# Minibinder design against a Bacteroidota response regulator

The target was a response regulator from Bacteroidota, possibly a single domain of the protein.

Target sequence: MKKIFHIDDNEELVEITEIILGKDYEVRSRSTVEGIAGELRNFNPDLILIDHFIGELNSEEILKDIHTEIPDFSIPVVLYSASYDIEEKARKLGASGFIEKPSSIQYIKDYISQFFNKAS

Starting binder: SEEFRELERRVLALLFPRLRKLLRRYARKRRRDGDEEEEDEEERAIVAEARDALDNPDGADVAMLMRLVLQLNRIVQ

Predicted complex (target, then binder):
Amino acid sequence: MKKIFHIDDNEELVEITEIILGKDYEVRSRSTVEGIAGELRNFNPDLILIDHFIGELNSEEILKDIHTEIPDFSIPVVLYSASYDIEEKARKLGASGFIEKPSSIQYIKDYISQFFNKAS
Amino acid sequence: SEEFRELERRVLALLFPRLRKLLRRYARKRRRDGDEEEEDEEERAIVAEARDALDNPDGADVAMLMRLVLQLNRIVQ
């Protein structure tokens, strides 16, 4: 079963994501970034799904901190955000892809399924 | 499919109460701030759409409600 680590400080979106993806994937969620490198080591996810803004930090700052603590960090990242220019932000982030908020249930499920099929 | 419709029902059941709660918080914020703050035209349109979705739930879908919840969260903090 593929493992997804979801970073989002929106409690509604955390619950929605767990409902949509939790039957097919092992989903773990965090709303803050303290100790996140330790969480990533323990969980060892196959994908990180991250919002662009988490509290006062953006996704670029968060990934930079992760790379500092995990120098060989290679887990794919998908940006999941309502931000305009999300495609450009995902490109600057070096993300493997992006999902725009809001999206339909079917779109989210299909995107994640195809992501893992392409990565295999 | 029946599995997809069940997921949709579960997500909608989460989103409608949240939307209602956010509208109540918005109303409290407006009373607290009084006439000091001129209401944004975009903000007013979002609130009106949210009220309409609550009044006409059969016309609502997950993407629409998720958008409204995200927008209202930003408005009411």

All structures and effects on binding described here came from computation, not experiment.

## Trial 1: F4M

F4M, in the binder's first helix, was expected to enhance affinity over the starting design. F4 had packed against target I105 and Q106, and methionine kept those contacts while also reaching K109. Its flexible, unbranched side chain may have followed this helical surface more closely than a rigid ring could. The variant became the reference, the best design so far and the basis for the next change.

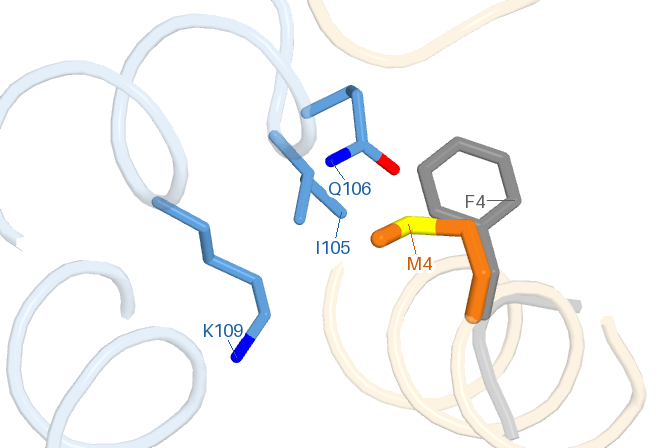
F4M beside target I105, Q106 and K109, with the old side chain in gray, the new one in orange and target residues in blue. These views use one predicted model apiece and draw its polar contacts as dashes; the discussion ignores those that don't recur across predictions.

## Trial 2: R18H

Predicted affinity held steady with R18H, further along helix 1. Arginine had rested against target E12 and formed a salt bridge with it. Histidine stayed in contact and made a hydrogen bond instead, while binder K21 picked up a salt bridge to E12, which may have compensated. The reference kept R18.

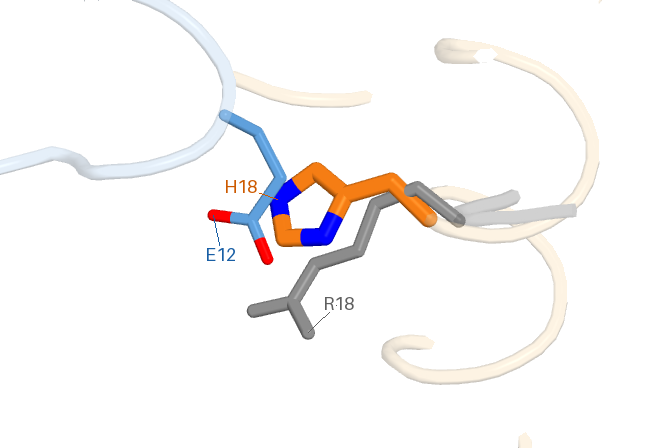
R18H and target E12.

## Trial 3: L70K

L70K, in helix 3, was predicted to destabilize the complex severely. Leucine had packed against target K101, but the variant could not be placed on the target with confidence, so its contacts were unknown. Swapping a hydrophobic side chain for a positive charge next to another lysine was a plausible cause. The change was dropped.

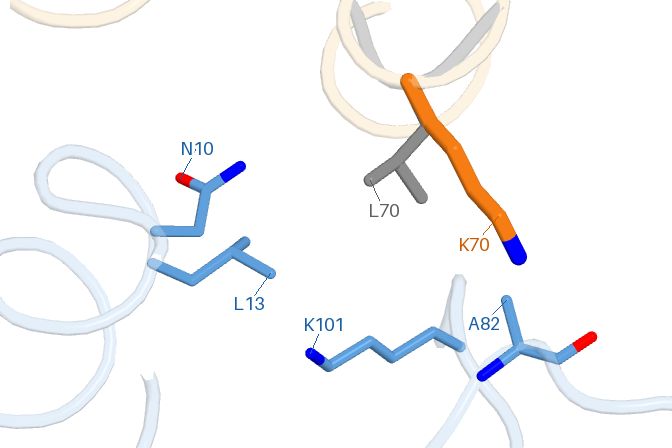
L70K laid onto the earlier design's pose, with target N10, L13, A82 and K101.

## Trial 4: D52E

The helix 2 change D52E made no appreciable difference to predicted affinity. Neither acidic side chain was in consistent contact with the target, so the extra methylene group presumably had nothing to engage. D52 was retained.

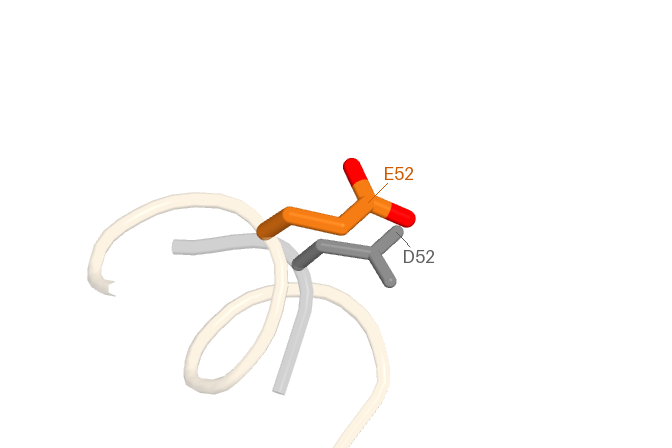
D52E, with no target residue near enough to be drawn.

## Trial 5: L14A

With L14A in helix 1, predicted affinity rose sharply. Leucine had leaned on target E15, whereas alanine only grazed I16 and I19. The notable gains were at binder R18, which gave up its salt bridge to E12 but hydrogen-bonded to that residue's backbone and packed against E15 and I16. Binder V11 lost touch with I16.

Removing the bulky leucine probably made room for the arginine to settle against the target, an example of a side chain mattering through its effect on a neighbor. This variant became the reference.

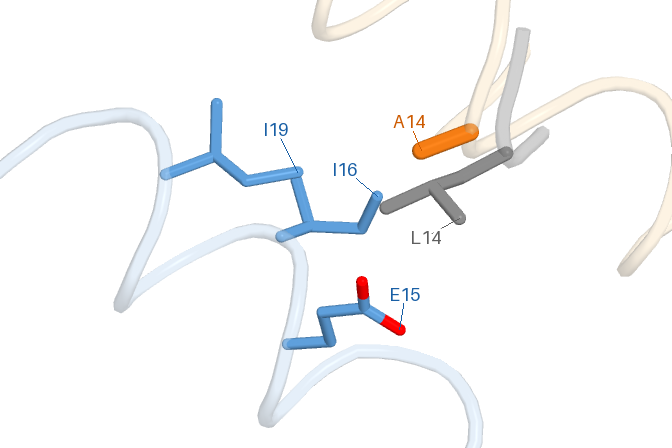
L14A with target E15, I16 and I19.

## Trial 6: L7M

L7M, also in helix 1, was expected to reduce affinity greatly. Leucine had sat against target I19, I105 and K109; methionine kept I105 and K109 but traded I19 for I20. Binder V11 regained I16, while R18 lost its backbone hydrogen bond to E12 and its packing on E15 and I16. The branched leucine may have fitted between the target's helices better than the longer methionine. The reference was unchanged.

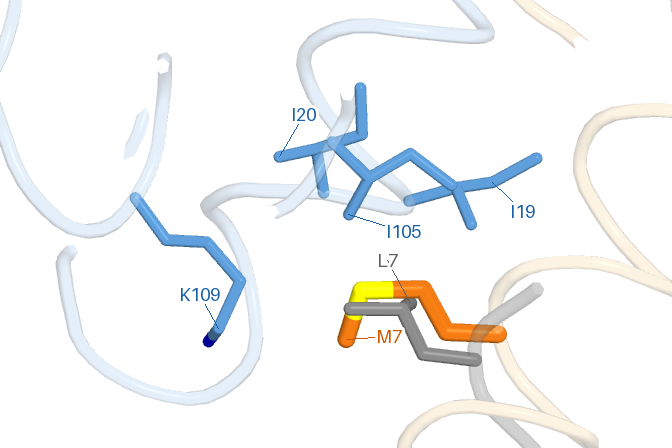
L7M among target I19, I20, I105 and K109.

## Trial 7: L15G

Predicted affinity fell when helix 1 received L15G. Leucine had covered target I16, which glycine scarcely reached. Binder R18 also lost I16 and its hydrogen bond to the E12 backbone, and K21 lost its salt bridge to E12. New contacts from binder M66 to target L13 and from binder N73 to target E12 did not make up the difference.

The likely costs were less hydrophobic burial and glycine's poor helix propensity. L15 stayed.

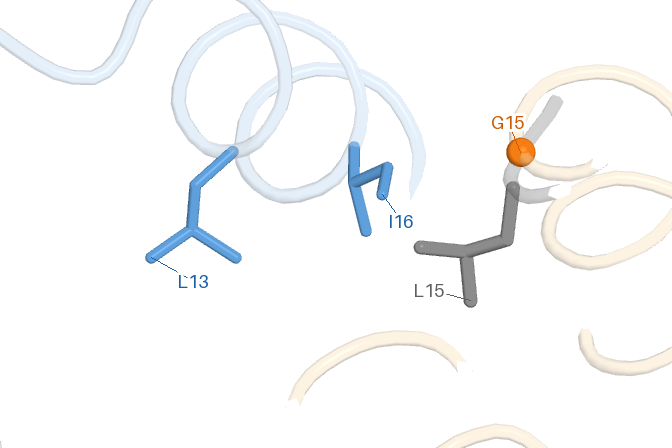
L15G near target L13 and I16.

## Trial 8: R18E

Reversing a charge in helix 1 with R18E was predicted to destabilize the complex strongly. In the reference, arginine hydrogen-bonded to the backbone of target E12, formed a salt bridge with E15, and packed against E12, E15 and I16. Glutamate kept only the packing on E12, bringing like charges close together. Binder V11 gained I16, and V69 lost L13.

Since histidine had been tolerated on an earlier reference, the results suggested that this acidic patch accepted a hydrogen-bond donor but repelled another acid. The change was not adopted.

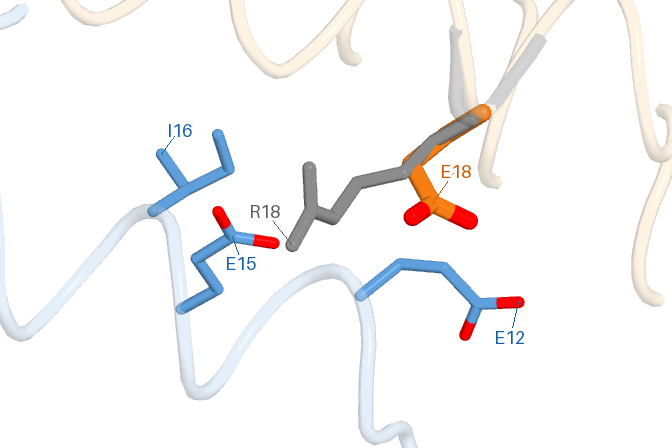
R18E with target E12, E15 and I16.

## Trial 9: R10S

R10S, in helix 1, left predicted affinity about where it was. Arginine had lain against target I19, and the much shorter serine made only glancing contact. That packing apparently contributed little, and the reference kept R10.

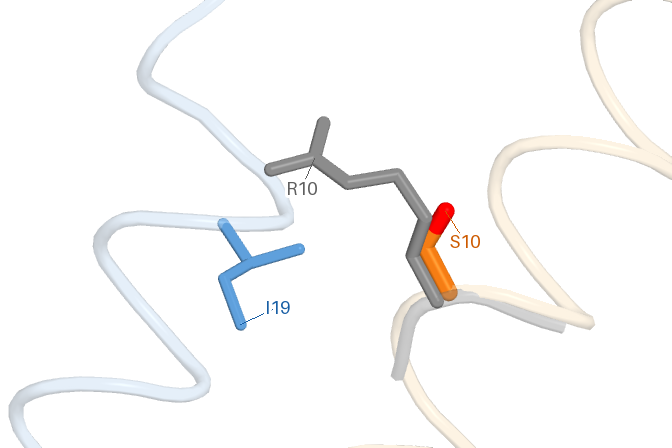
R10S beside target I19.

## Trial 10: K21L

The helix 1 change K21L was expected to reduce affinity. Lysine had packed on target E12 and formed a salt bridge with it, whereas leucine found no lasting contact. Binder N73 gained a hydrogen bond to E12, and R18 came away from I16. The lost charge pair was the simplest explanation, as leucine has nothing to offer a carboxylate. K21 was kept.

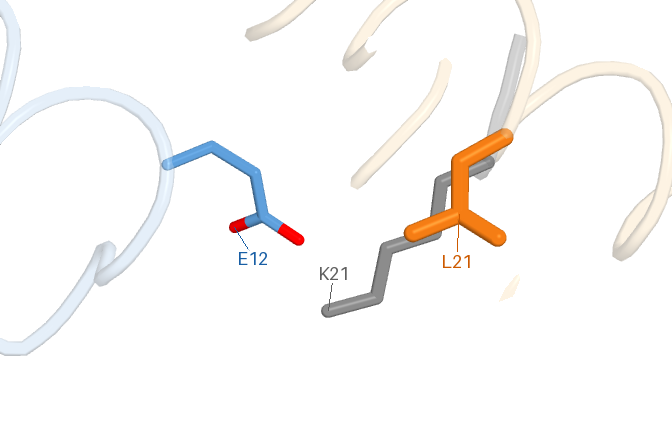
K21L and target E12.

## Trial 11: R67Q

In helix 3, R67Q was predicted to leave the stability of the complex essentially unchanged. Arginine had only brushed target P102, and glutamine packed against it. The closer contact brought no evident benefit, so the change was not carried forward.

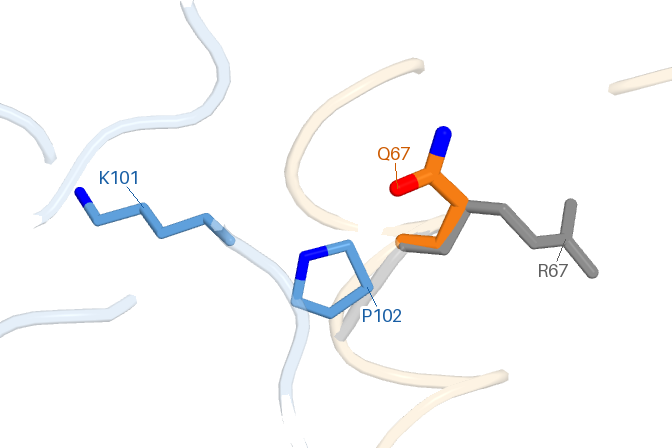
R67Q near target K101 and P102.

## Trial 12: E8K

Predicted affinity neither rose nor fell appreciably with E8K in helix 1. Both side chains packed against target I105, although binder R18 lost its contact with I16 in the variant. An isoleucine would be met by the aliphatic stem of either residue, which may be why the sign of the charge mattered little. E8 remained.

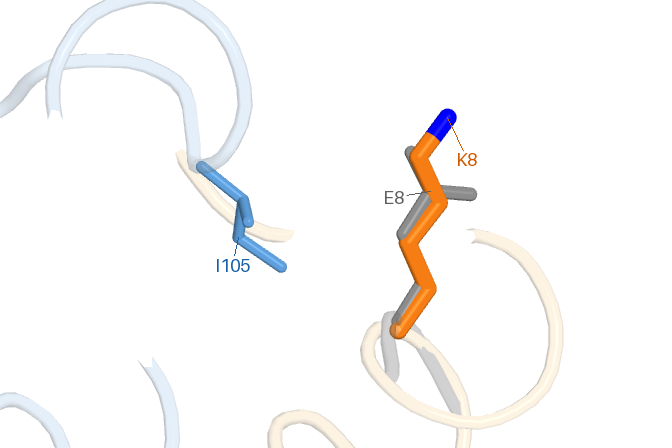
E8K beside target I105.

## Trial 13: A63V

A63V, in helix 3, was predicted to stabilize the complex. Alanine had hardly reached target P102, while valine packed against both P102 and S104 in the same loop. Its added methyl groups probably filled a small gap, outweighing the loss of contact between binder E8 and target I105. The variant became the new reference.

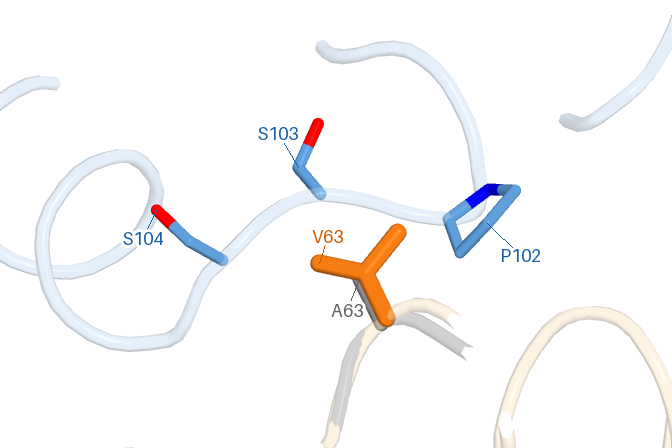
A63V with target P102, S103 and S104.

## Trial 14: L7M

L7M was tried again in helix 1, now alongside V63, and predicted affinity fell, though less steeply than in trial 6. Methionine again exchanged target I19 for I20 while keeping I105 and K109, and binder V11 again gained I16. This time R18 lost no contacts, which may account for the smaller penalty. The repeated decline suggested that leucine itself was the better fit, and it was retained.

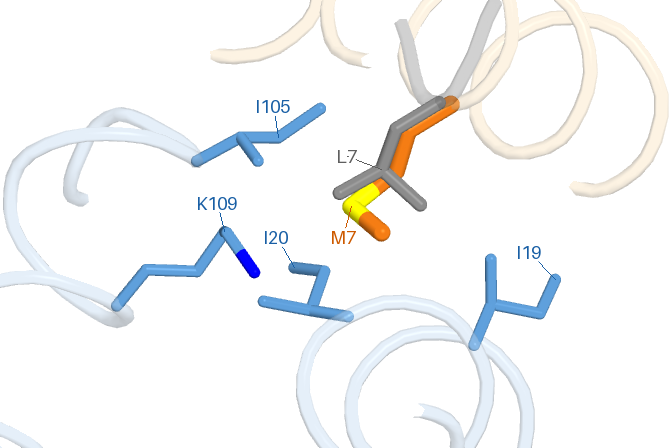
L7M with target I19, I20, I105 and K109.

## Trial 15: V69K

A large drop in predicted affinity followed V69K in helix 3. Valine had packed on target L13; lysine instead lay against E12 and formed a salt bridge. Binder R18 switched its own salt bridge from E15 to E12, losing its packing on E15 and its hydrogen bond to the E12 backbone. Binder V11 gained I16 and I20.

The new charge pair apparently could not repay the uncovering of L13 and the rearrangement of R18. The reference kept V69.

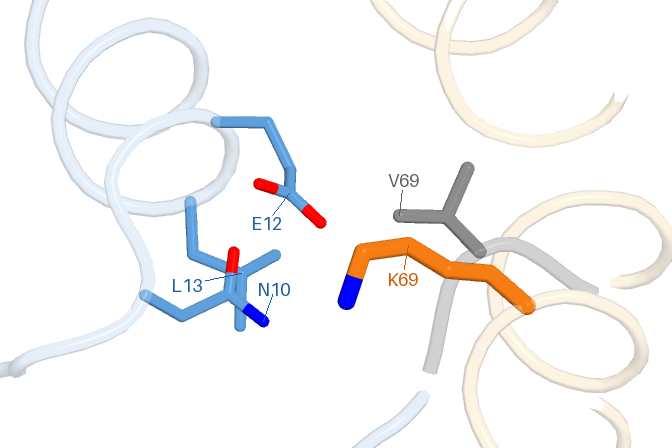
V69K with target N10, E12 and L13.

## Trial 16: V11Q

V11Q, in helix 1, was expected to reduce affinity drastically. Valine had nestled against target I19 and I105. No reliable binding pose emerged for the variant, so any explanation was tentative, but a longer, polar side chain would be hard to bury among isoleucines without hydrogen-bond partners. The change was discarded.

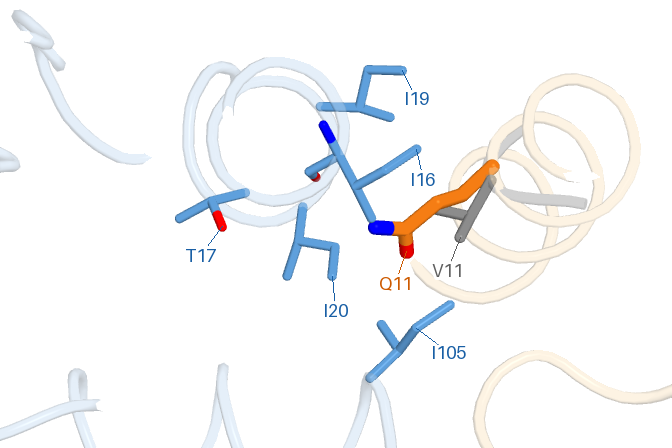
V11Q laid onto the earlier design's pose, with target I16, T17, I19, I20 and I105.

## Trial 17: D55R

D55R, in helix 2, had no clear effect on predicted affinity. Neither residue held a contact with the target. Elsewhere, binder E8 regained target I105 and L70 picked up P102, shifts that a change away from the interface did not readily explain. The reference stood.

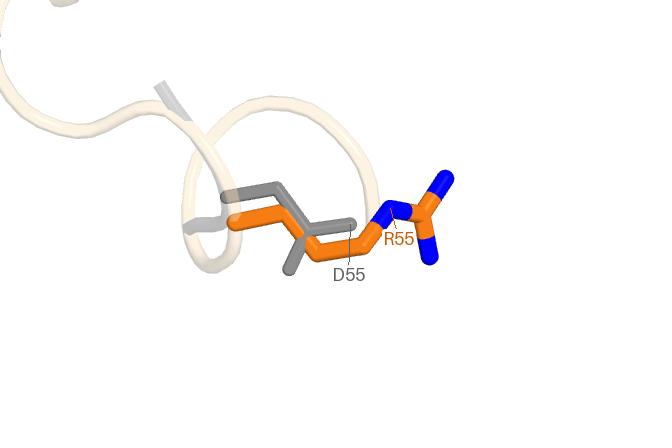
D55R, with no target residue within drawing range.

## Final design

The best design was the reference from trial 13, carrying F4M, L14A and A63V. Its predicted affinity was far higher than that of the starting binder, and its interface was modelled with confidence.

Final binder: SEEMRELERRVLAALFPRLRKLLRRYARKRRRDGDEEEEDEEERAIVAEARDALDNPDGADVVMLMRLVLQLNRIVQ

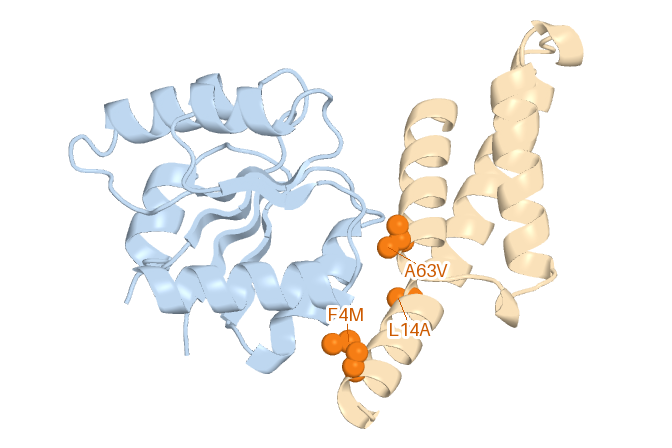
The final complex, with the target in pale blue, the binder in pale orange and side chains that differ from the start as orange spheres.

## What the predictions favored

The predictions favored closely fitting hydrophobic side chains over target I16, I19 and I105. In binder helix 1, that meant methionine at 4, leucine at 7, valine at 11 and leucine at 15. In helix 3, they favored valine at 63 against the target's P102 loop, with V69 and L70 covering L13 and K101. Binder V62 and M66 also packed here but were never varied.

At the acidic patch of target E12 and E15, the preferred arrangement was binder R18 and K21, with a small alanine at 14 that seemed to leave the arginine room. Binder positions 8, 10, 52, 55 and 67 tolerated the substitutions tried.

The choices to avoid were polar or charged residues at binder positions 11, 69 and 70, an acid at 18, glycine at 15, methionine at 7, and leucine at 14 or 21.